User: The target is an HPt domain-containing protein from a Bacteroidales bacterium, possibly just one domain of it. The site spans several helices and neighboring loop residues, and the binder is an antibody Fv.

Target sequence: MIDRTTFTSMYENFDKEVIDEIIEIFIREYPTRIKELEKDIQAHDFDSLAKHAHSIKGVIANFYDEDARQIAFQLEKKGKSLDSSGLDEDLLLLKKACEHLMAELNEIRKNYR

Starting Fv: VH: QVQLVQSGAEVKKPGSSVKVSCKASGGDLNNFSTSWVRQAPGQGLEWMGWILIYIDKTNYAQKFQGRVIITADESSNTAYMELNSLKSEDTAVYYCAKLEPVEVKDGDKTKKEGTFIWGQGTMVTVSS VL: DIVLTQTPLSLPVSLGDQASISCRSSQSLVNSDGNTYLHWYLQKPGQSPKLLIYKVSIRLSGVPDRFSGSGSGTDFTLKISRVEAEDLGVYFCSQTNKNGPLTFGAGTKLELK

Backbone model:
Amino acid sequence: MIDRTTFTSMYENFDKEVIDEIIEIFIREYPTRIKELEKDIQAHDFDSLAKHAHSIKGVIANFYDEDARQIAFQLEKKGKSLDSSGLDEDLLLLKKACEHLMAELNEIRKNYR
Amino acid sequence: QVQLVQSGAEVKKPGSSVKVSCKASGGDLNNFSTSWVRQAPGQGLEWMGWILIYIDKTNYAQKFQGRVIITADESSNTAYMELNSLKSEDTAVYYCAKLEPVEVKDGDKTKKEGTFIWGQGTMVTVSS
Amino acid sequence: DIVLTQTPLSLPVSLGDQASISCRSSQSLVNSDGNTYLHWYLQKPGQSPKLLIYKVSIRLSGVPDRFSGSGSGTDFTLKISRVEAEDLGVYFCSQTNKNGPLTFGAGTKLELK
Repeated sequence: MIDRTTFTSMYENFDKEVIDEIIEIFIREYPTRIKELEKDIQAHDFDSLAKHAHSIKGVIANFYDEDARQIAFQLEKKGKSLDSSGLDEDLLLLKKACEHLMAELNEIRKNYR
Repeated sequence: QVQLVQSGAEVKKPGSSVKVSCKASGGDLNNFSTSWVRQAPGQGLEWMGWILIYIDKTNYAQKFQGRVIITADESSNTAYMELNSLKSEDTAVYYCAKLEPVEVKDGDKTKKEGTFIWGQGTMVTVSS
Repeated sequence: DIVLTQTPLSLPVSLGDQASISCRSSQSLVNSDGNTYLHWYLQKPGQSPKLLIYKVSIRLSGVPDRFSGSGSGTDFTLKISRVEAEDLGVYFCSQTNKNGPLTFGAGTKLELK
């Protein structure tokens, strides 16, 4: 869930078009990012898992959804520690959290079009 | 806590270029904007531009358009400001400043407000 | 473009004096959200600017009670009730603008008589 107060305070300094672009890029890139994480987990490619999880964690942080960010952080930590336990479950939680995040972002972006 | 550490002082000749670095620790430069601000000796602060690393978007102050290039390397968590065609008037301390949420207290409640965290500054001297 | 005009540019004081610094904006700084994004910084020699007052009147953690900010619209004041040696330096008002310019006043040097 987005911290709407913090989101508004941080983005008050930008034109509506810039904010809309930030949201649009996340939504557009999301399917590719998830597919990369799935591939990394299936291949047991922990280096790629850590890098890709770090990247999506950083992107999510722009929206102040701490729950989604923490799930991405767990994937990053497991990639760095070579921990294969629970990766499929963590990815499922991340997908669910990001789908909710994208629904919130689509609502919010109406204020910036 | 986010901290910004800038590259060391530089002495440059007129007509050359300088590239100042700004490395973040305790935070991620890919989040929100990073600005560059300069201060000539005995003068006020002057905004040069910002970068939003996530969308690879820059915005430059009109005074510096065409001479300044702001970039970043996400993998090293480092932003850069390059100023070209240096003149003696470009002698200044150059600061990076990152927009960060900071907790403030309003009575018994806490809330987050966007404020700037500043690097230590980089002195650039342009002389013959 | 917003211009911030500070007065005085130099303010000689004795320790224990009250000090008052003015910042005037060329345009109203009241944002559509009802907030006024006018800030006060102190810069000591050889140091980067340090934020003291956020949004006209909110003191940051660690800023002594002797600092107070006030004002509305286009006219703003920073007051120091009893100047101490650690308060000497240059004070800047600043405003946050959409899509980027941090706008600064020219500064007020608070110095000993």

How are the positions and outcomes to be read?

Model: H: and L: mark the binder's heavy and light chains, and unprefixed residues are the target's. Numbering is sequential along each chain. All structures and binding effects are computed estimates, with no experimental test behind them.

User: What does L:N97S do?

Model: It ties with the start by the score. Both asparagine and serine only graze N13 from CDR-L3, so little seems to depend on this side chain. The starting design remains the current lead.

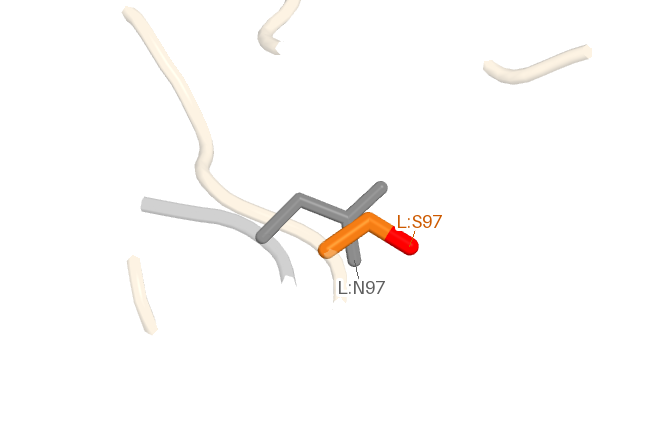
L:N97S, with no target residue near enough to draw; close-ups show old side chains in gray, new ones in orange and target residues in blue. Throughout, dashed lines are the polar contacts of just the one model drawn; some don't hold up in repeat predictions, and the text doesn't count them.

User: What about H:W50V, H:I55E and H:G114L together?

Model: This variant is far inferior by the score and has no reliable modeled pose. In the current lead, H:I55 rests against E21, I22 and I25, H:G114 hydrogen-bonds to S9 through its backbone, and H:W50 makes no steady contact. Glutamate beside E21 and two isoleucines looks unfavorable, but no single replacement can be blamed.

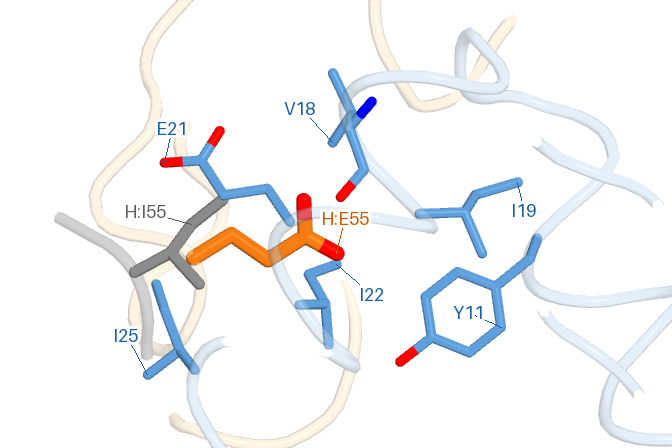
H:I55E, laid onto the earlier design's pose, with Y11, V18, I19, E21, I22 and I25.

User: And H:L52K with L:Y54F and L:N99S?

Model: Again the result is far inferior by the score, with no dependable pose. The replacements affect H:L52, which packs against F14, and L:N99, which hydrogen-bonds to N13 and D15. Framework residue L:Y54 has no steady contact to lose.

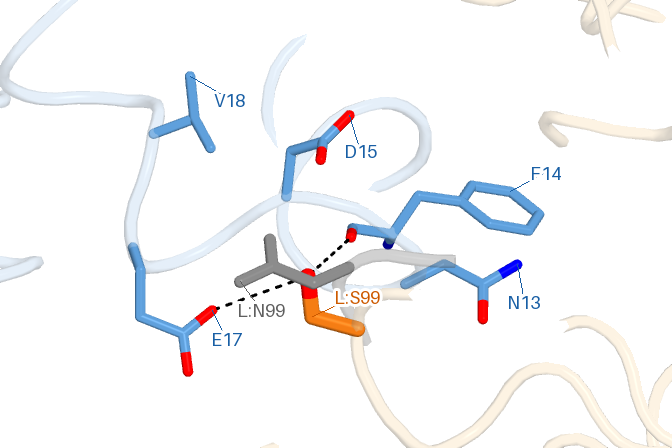
L:N99S with N13, F14, D15, E17 and V18.

User: How does H:L52K fare alone?

Model: By the score it is far inferior, and the pose is again uncertain. Lysine probably brings a poorly compensated charge to the nonpolar spot in CDR-H2 where leucine meets F14. That could account for the previous result, though it does not clear the other two replacements.

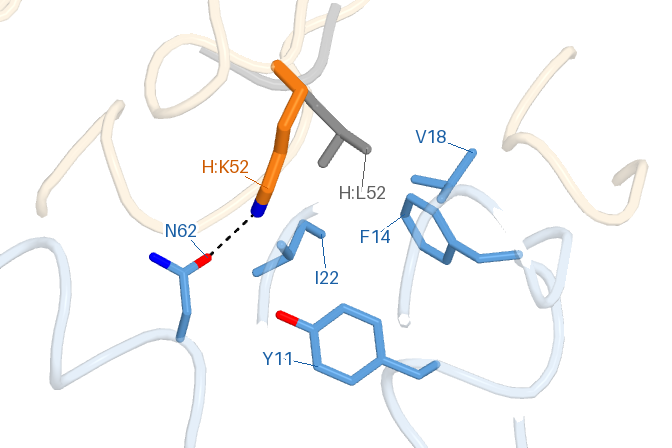
H:L52K with Y11, F14, V18, I22 and N62.

User: What happens with H:F32L?

Model: The score is about the same, so the current lead stays. Phenylalanine in CDR-H1 lies against M10, Y11, N62 and Y64. Leucine keeps M10 and Y11, adds F14 and preserves the backbone hydrogen bond to N62. The ring appears dispensable.

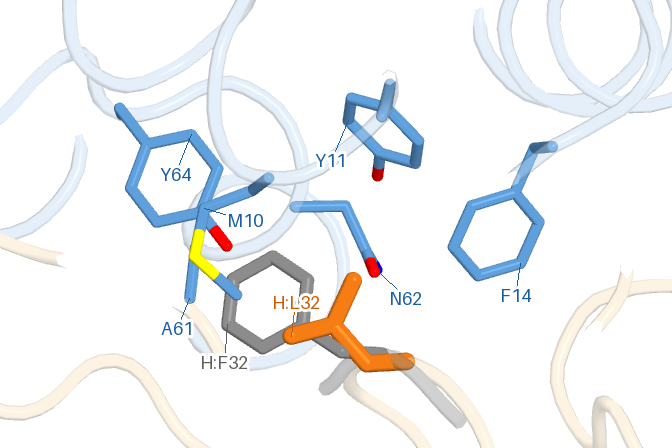
H:F32L with M10, Y11, F14, A61, N62 and Y64.

User: How about H:N30Q, H:I55V, H:L99E and H:G114D?

Model: The combination is inferior by the score and is dropped. H:Q30 only skims the target, and H:V55 keeps isoleucine's partners. In CDR-H3, H:E99 loses leucine's packing on M10 and F14, while H:D114 sits against M10. Both H:G114 and H:E113 lose their hydrogen bonds to S9. Two acids beside nonpolar M10 are a plausible cause, though neither is tested alone.

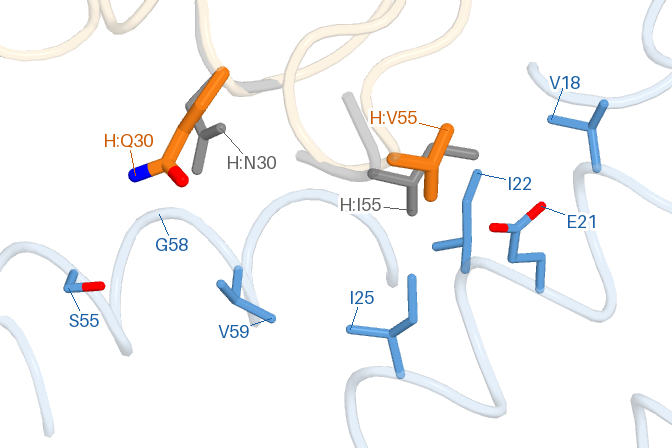
H:I55V and H:N30Q with V18, E21, I22, I25, S55, G58 and V59.

User: What of H:Y54N, L:N31K, L:N97S and L:N99M?

Model: They leave the score level, and none is kept. H:Y54 covers I22, I25, F26 and V59 and bonds to the F26 backbone, whereas asparagine offers a hydrogen bond to N62. L:M99 exchanges hydrogen bonds for nonpolar contact with F14 and V18, and L:K31 and L:S97 just brush N13. Gains may offset losses, so the tyrosine's own worth is unresolved.

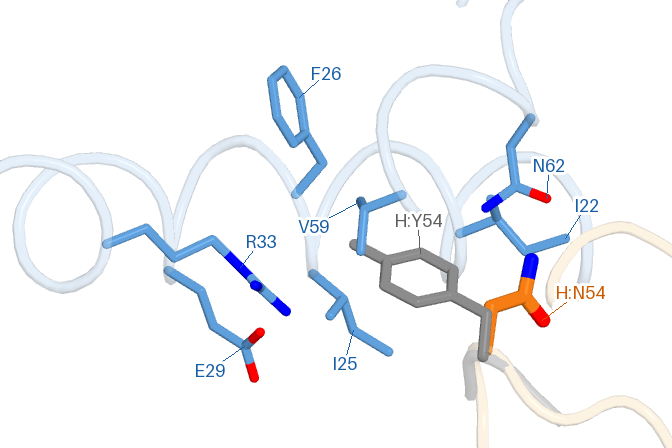
H:Y54N with I22, I25, F26, E29, R33, V59 and N62.

User: Does L:G100Y change anything?

Model: It is comparable by the score and is not retained. Glycine has no steady contact, and tyrosine reaches N13 and F14 only glancingly, so the added bulk seems to contribute little.

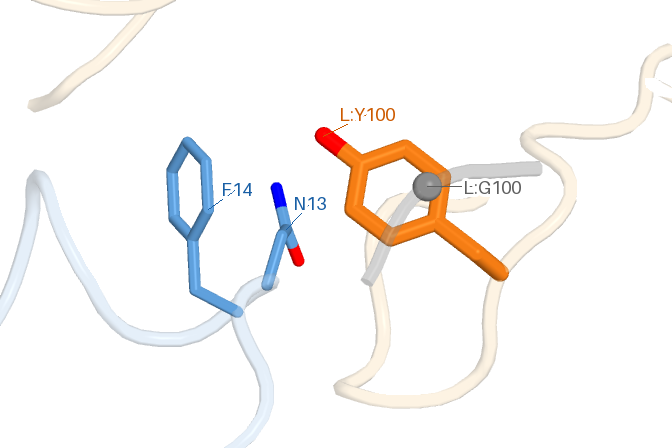
L:G100Y with N13 and F14.

User: And L:D33N?

Model: The score shows no real difference, and the start is still the current lead. In CDR-L1, an acid close to the like-charged E12 becomes an amide that hydrogen-bonds to it. This looks favorable, and the contacts do not explain why it brings no gain.

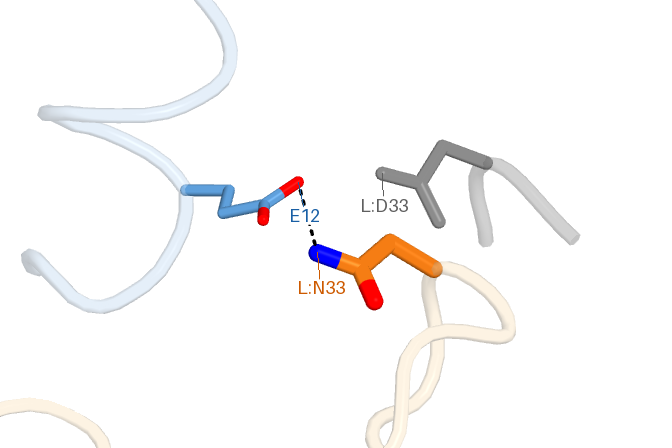
L:D33N with E12.

User: What comes of H:N31V, H:F32N, L:N35K and L:Y37F?

Model: This variant is far superior by the score and becomes the current lead. H:V31 gives up a hydrogen bond to the G58 backbone and nestles against A61 and N62. H:N32 keeps contact with M10 and Y11 and the backbone bond to N62, adding a hydrogen bond to the M10 backbone.

In CDR-L1, L:K35 forms a salt bridge with E12 where asparagine had no steady contact, and L:F37 lies against N13 as well as E12. Better matching of both polar and nonpolar groups may explain the gain, but the credit belongs to the set.

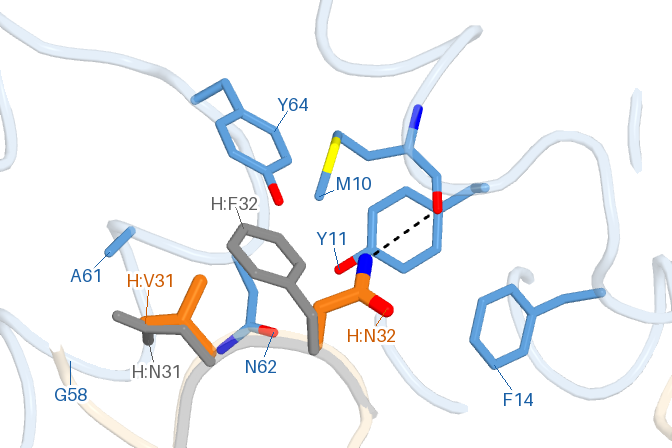
H:F32N and H:N31V with M10, Y11, F14, G58, A61, N62 and Y64.

User: From there, what do H:L29I, H:N32G and L:N99G do?

Model: By the score they match the current lead, which stays. Position H:29 has no steady contact either way. H:G32 loses the side-chain contacts but retains the backbone bond to N62, and L:G99 swaps contact with D15 for a backbone bond to N13. The backbone may matter most at these two positions, or the effects may cancel.

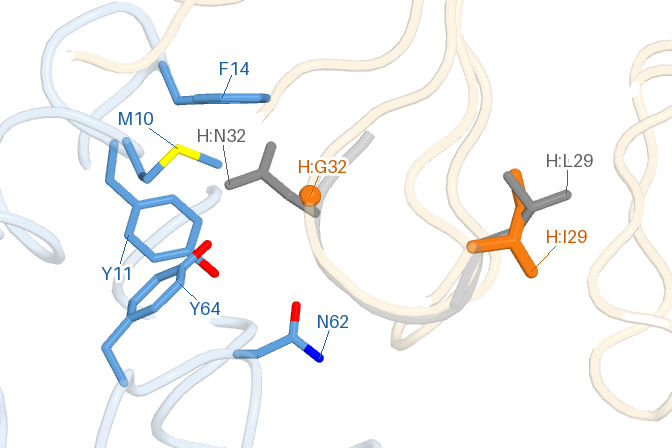
H:N32G and H:L29I with M10, Y11, F14, N62 and Y64.

User: What about L:P101R?

Model: It is superior by the score and is carried forward. Neither residue makes steady contact with the target, but new backbone hydrogen bonds join L:K98 to F14 and D15, and L:G100 to N13. Removing proline's constraint plausibly lets CDR-L3 settle against the target loop.

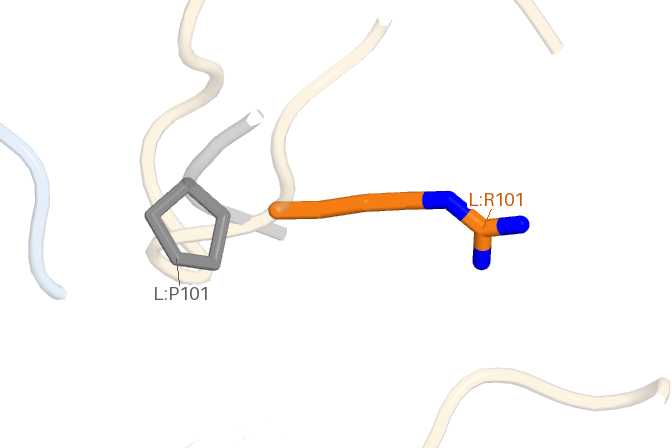
L:P101R, with no target residue near enough to draw.

User: And H:I53P, L:N99G and L:G100A?

Model: Superior by the score, this variant takes over as the current lead. L:N99 only grazes N13 and D15, whereas glycine bonds to both through its backbone. L:A100 keeps its backbone bond to N13 and adds packing on N13 and F14, although L:K98 loses its backbone bonds. Position H:53 makes no steady contact before or after. Small residues may let CDR-L3 fit closely, but L:N99G also appears in an earlier tie, so it cannot be singled out.

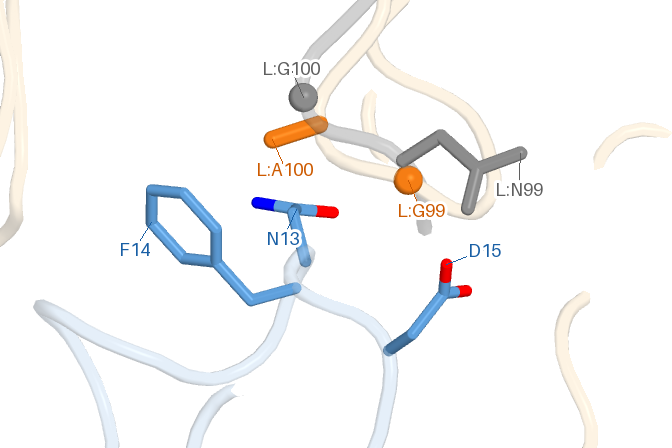
L:G100A and L:N99G with N13, F14 and D15.

User: How do H:V31I, H:P101A, L:F37L and L:G99T compare?

Model: They are inferior by the score, so the current lead holds. H:I31 adds Y64 to valine's contact with A61, but H:A101 loses T6, L:L37 loses N13, and L:T99 loses the bond to D15. H:L52 also slips off F14. These scattered losses may add up, with no one replacement isolated.

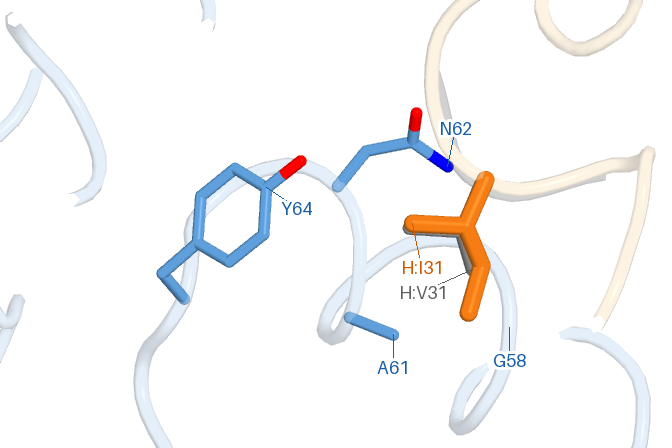
H:V31I with G58, A61, N62 and Y64.

User: What does L:Y54W do?

Model: It is even with the current lead by the score and is not adopted. The framework tyrosine only brushes S9 and E12, and tryptophan makes no steady contact, which suggests a peripheral position.

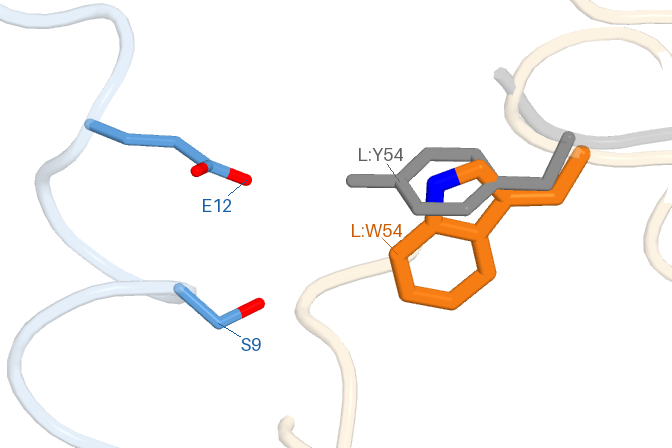
L:Y54W with S9 and E12.

User: Which design comes out best overall?

Model: The one carrying H:N31V, H:F32N, H:I53P, L:N35K, L:Y37F, L:N99G, L:G100A and L:P101R. It is far superior to the start by the score, and its interface is predicted with confidence.

Final Fv: VH: QVQLVQSGAEVKKPGSSVKVSCKASGGDLNVNSTSWVRQAPGQGLEWMGWILPYIDKTNYAQKFQGRVIITADESSNTAYMELNSLKSEDTAVYYCAKLEPVEVKDGDKTKKEGTFIWGQGTMVTVSS VL: DIVLTQTPLSLPVSLGDQASISCRSSQSLVNSDGKTFLHWYLQKPGQSPKLLIYKVSIRLSGVPDRFSGSGSGTDFTLKISRVEAEDLGVYFCSQTNKGARLTFGAGTKLELK

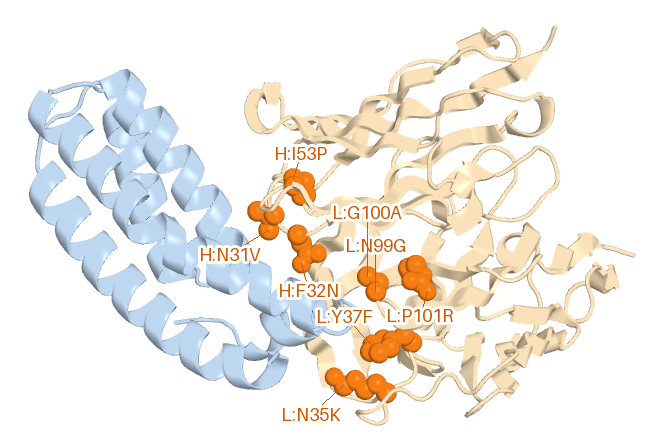
The whole final complex, with the target pale blue, the binder pale orange and side chains that differ from the start as orange spheres.

User: So what does this target want from a binder?

Model: The predictions favor nonpolar cover for F14, I22 and I25, shared among H:W50, H:L52, H:Y54 and H:I55, and for M10, from H:L99 and H:P101. CDR-H1 bonds to N62 through its backbone and tolerates varied side chains at H:32, with valine at H:31 meeting A61. H:E113 and H:G114 hydrogen-bond to S9.

The best model pairs the target's acids with lysines: L:K35 and L:K55 at E12, and H:K57 at E21. Along N13 to D15, it uses L:F37 for packing and small residues at L:99 and L:100 for backbone bonding, helped by arginine in place of proline at L:101.

The clearest thing to avoid is lysine at H:52. Acids at H:55 or H:99 and larger residues at H:114 are also suspect, though that evidence comes only from combined replacements. Extra aromatic bulk at L:54 or L:100 brings no predicted gain.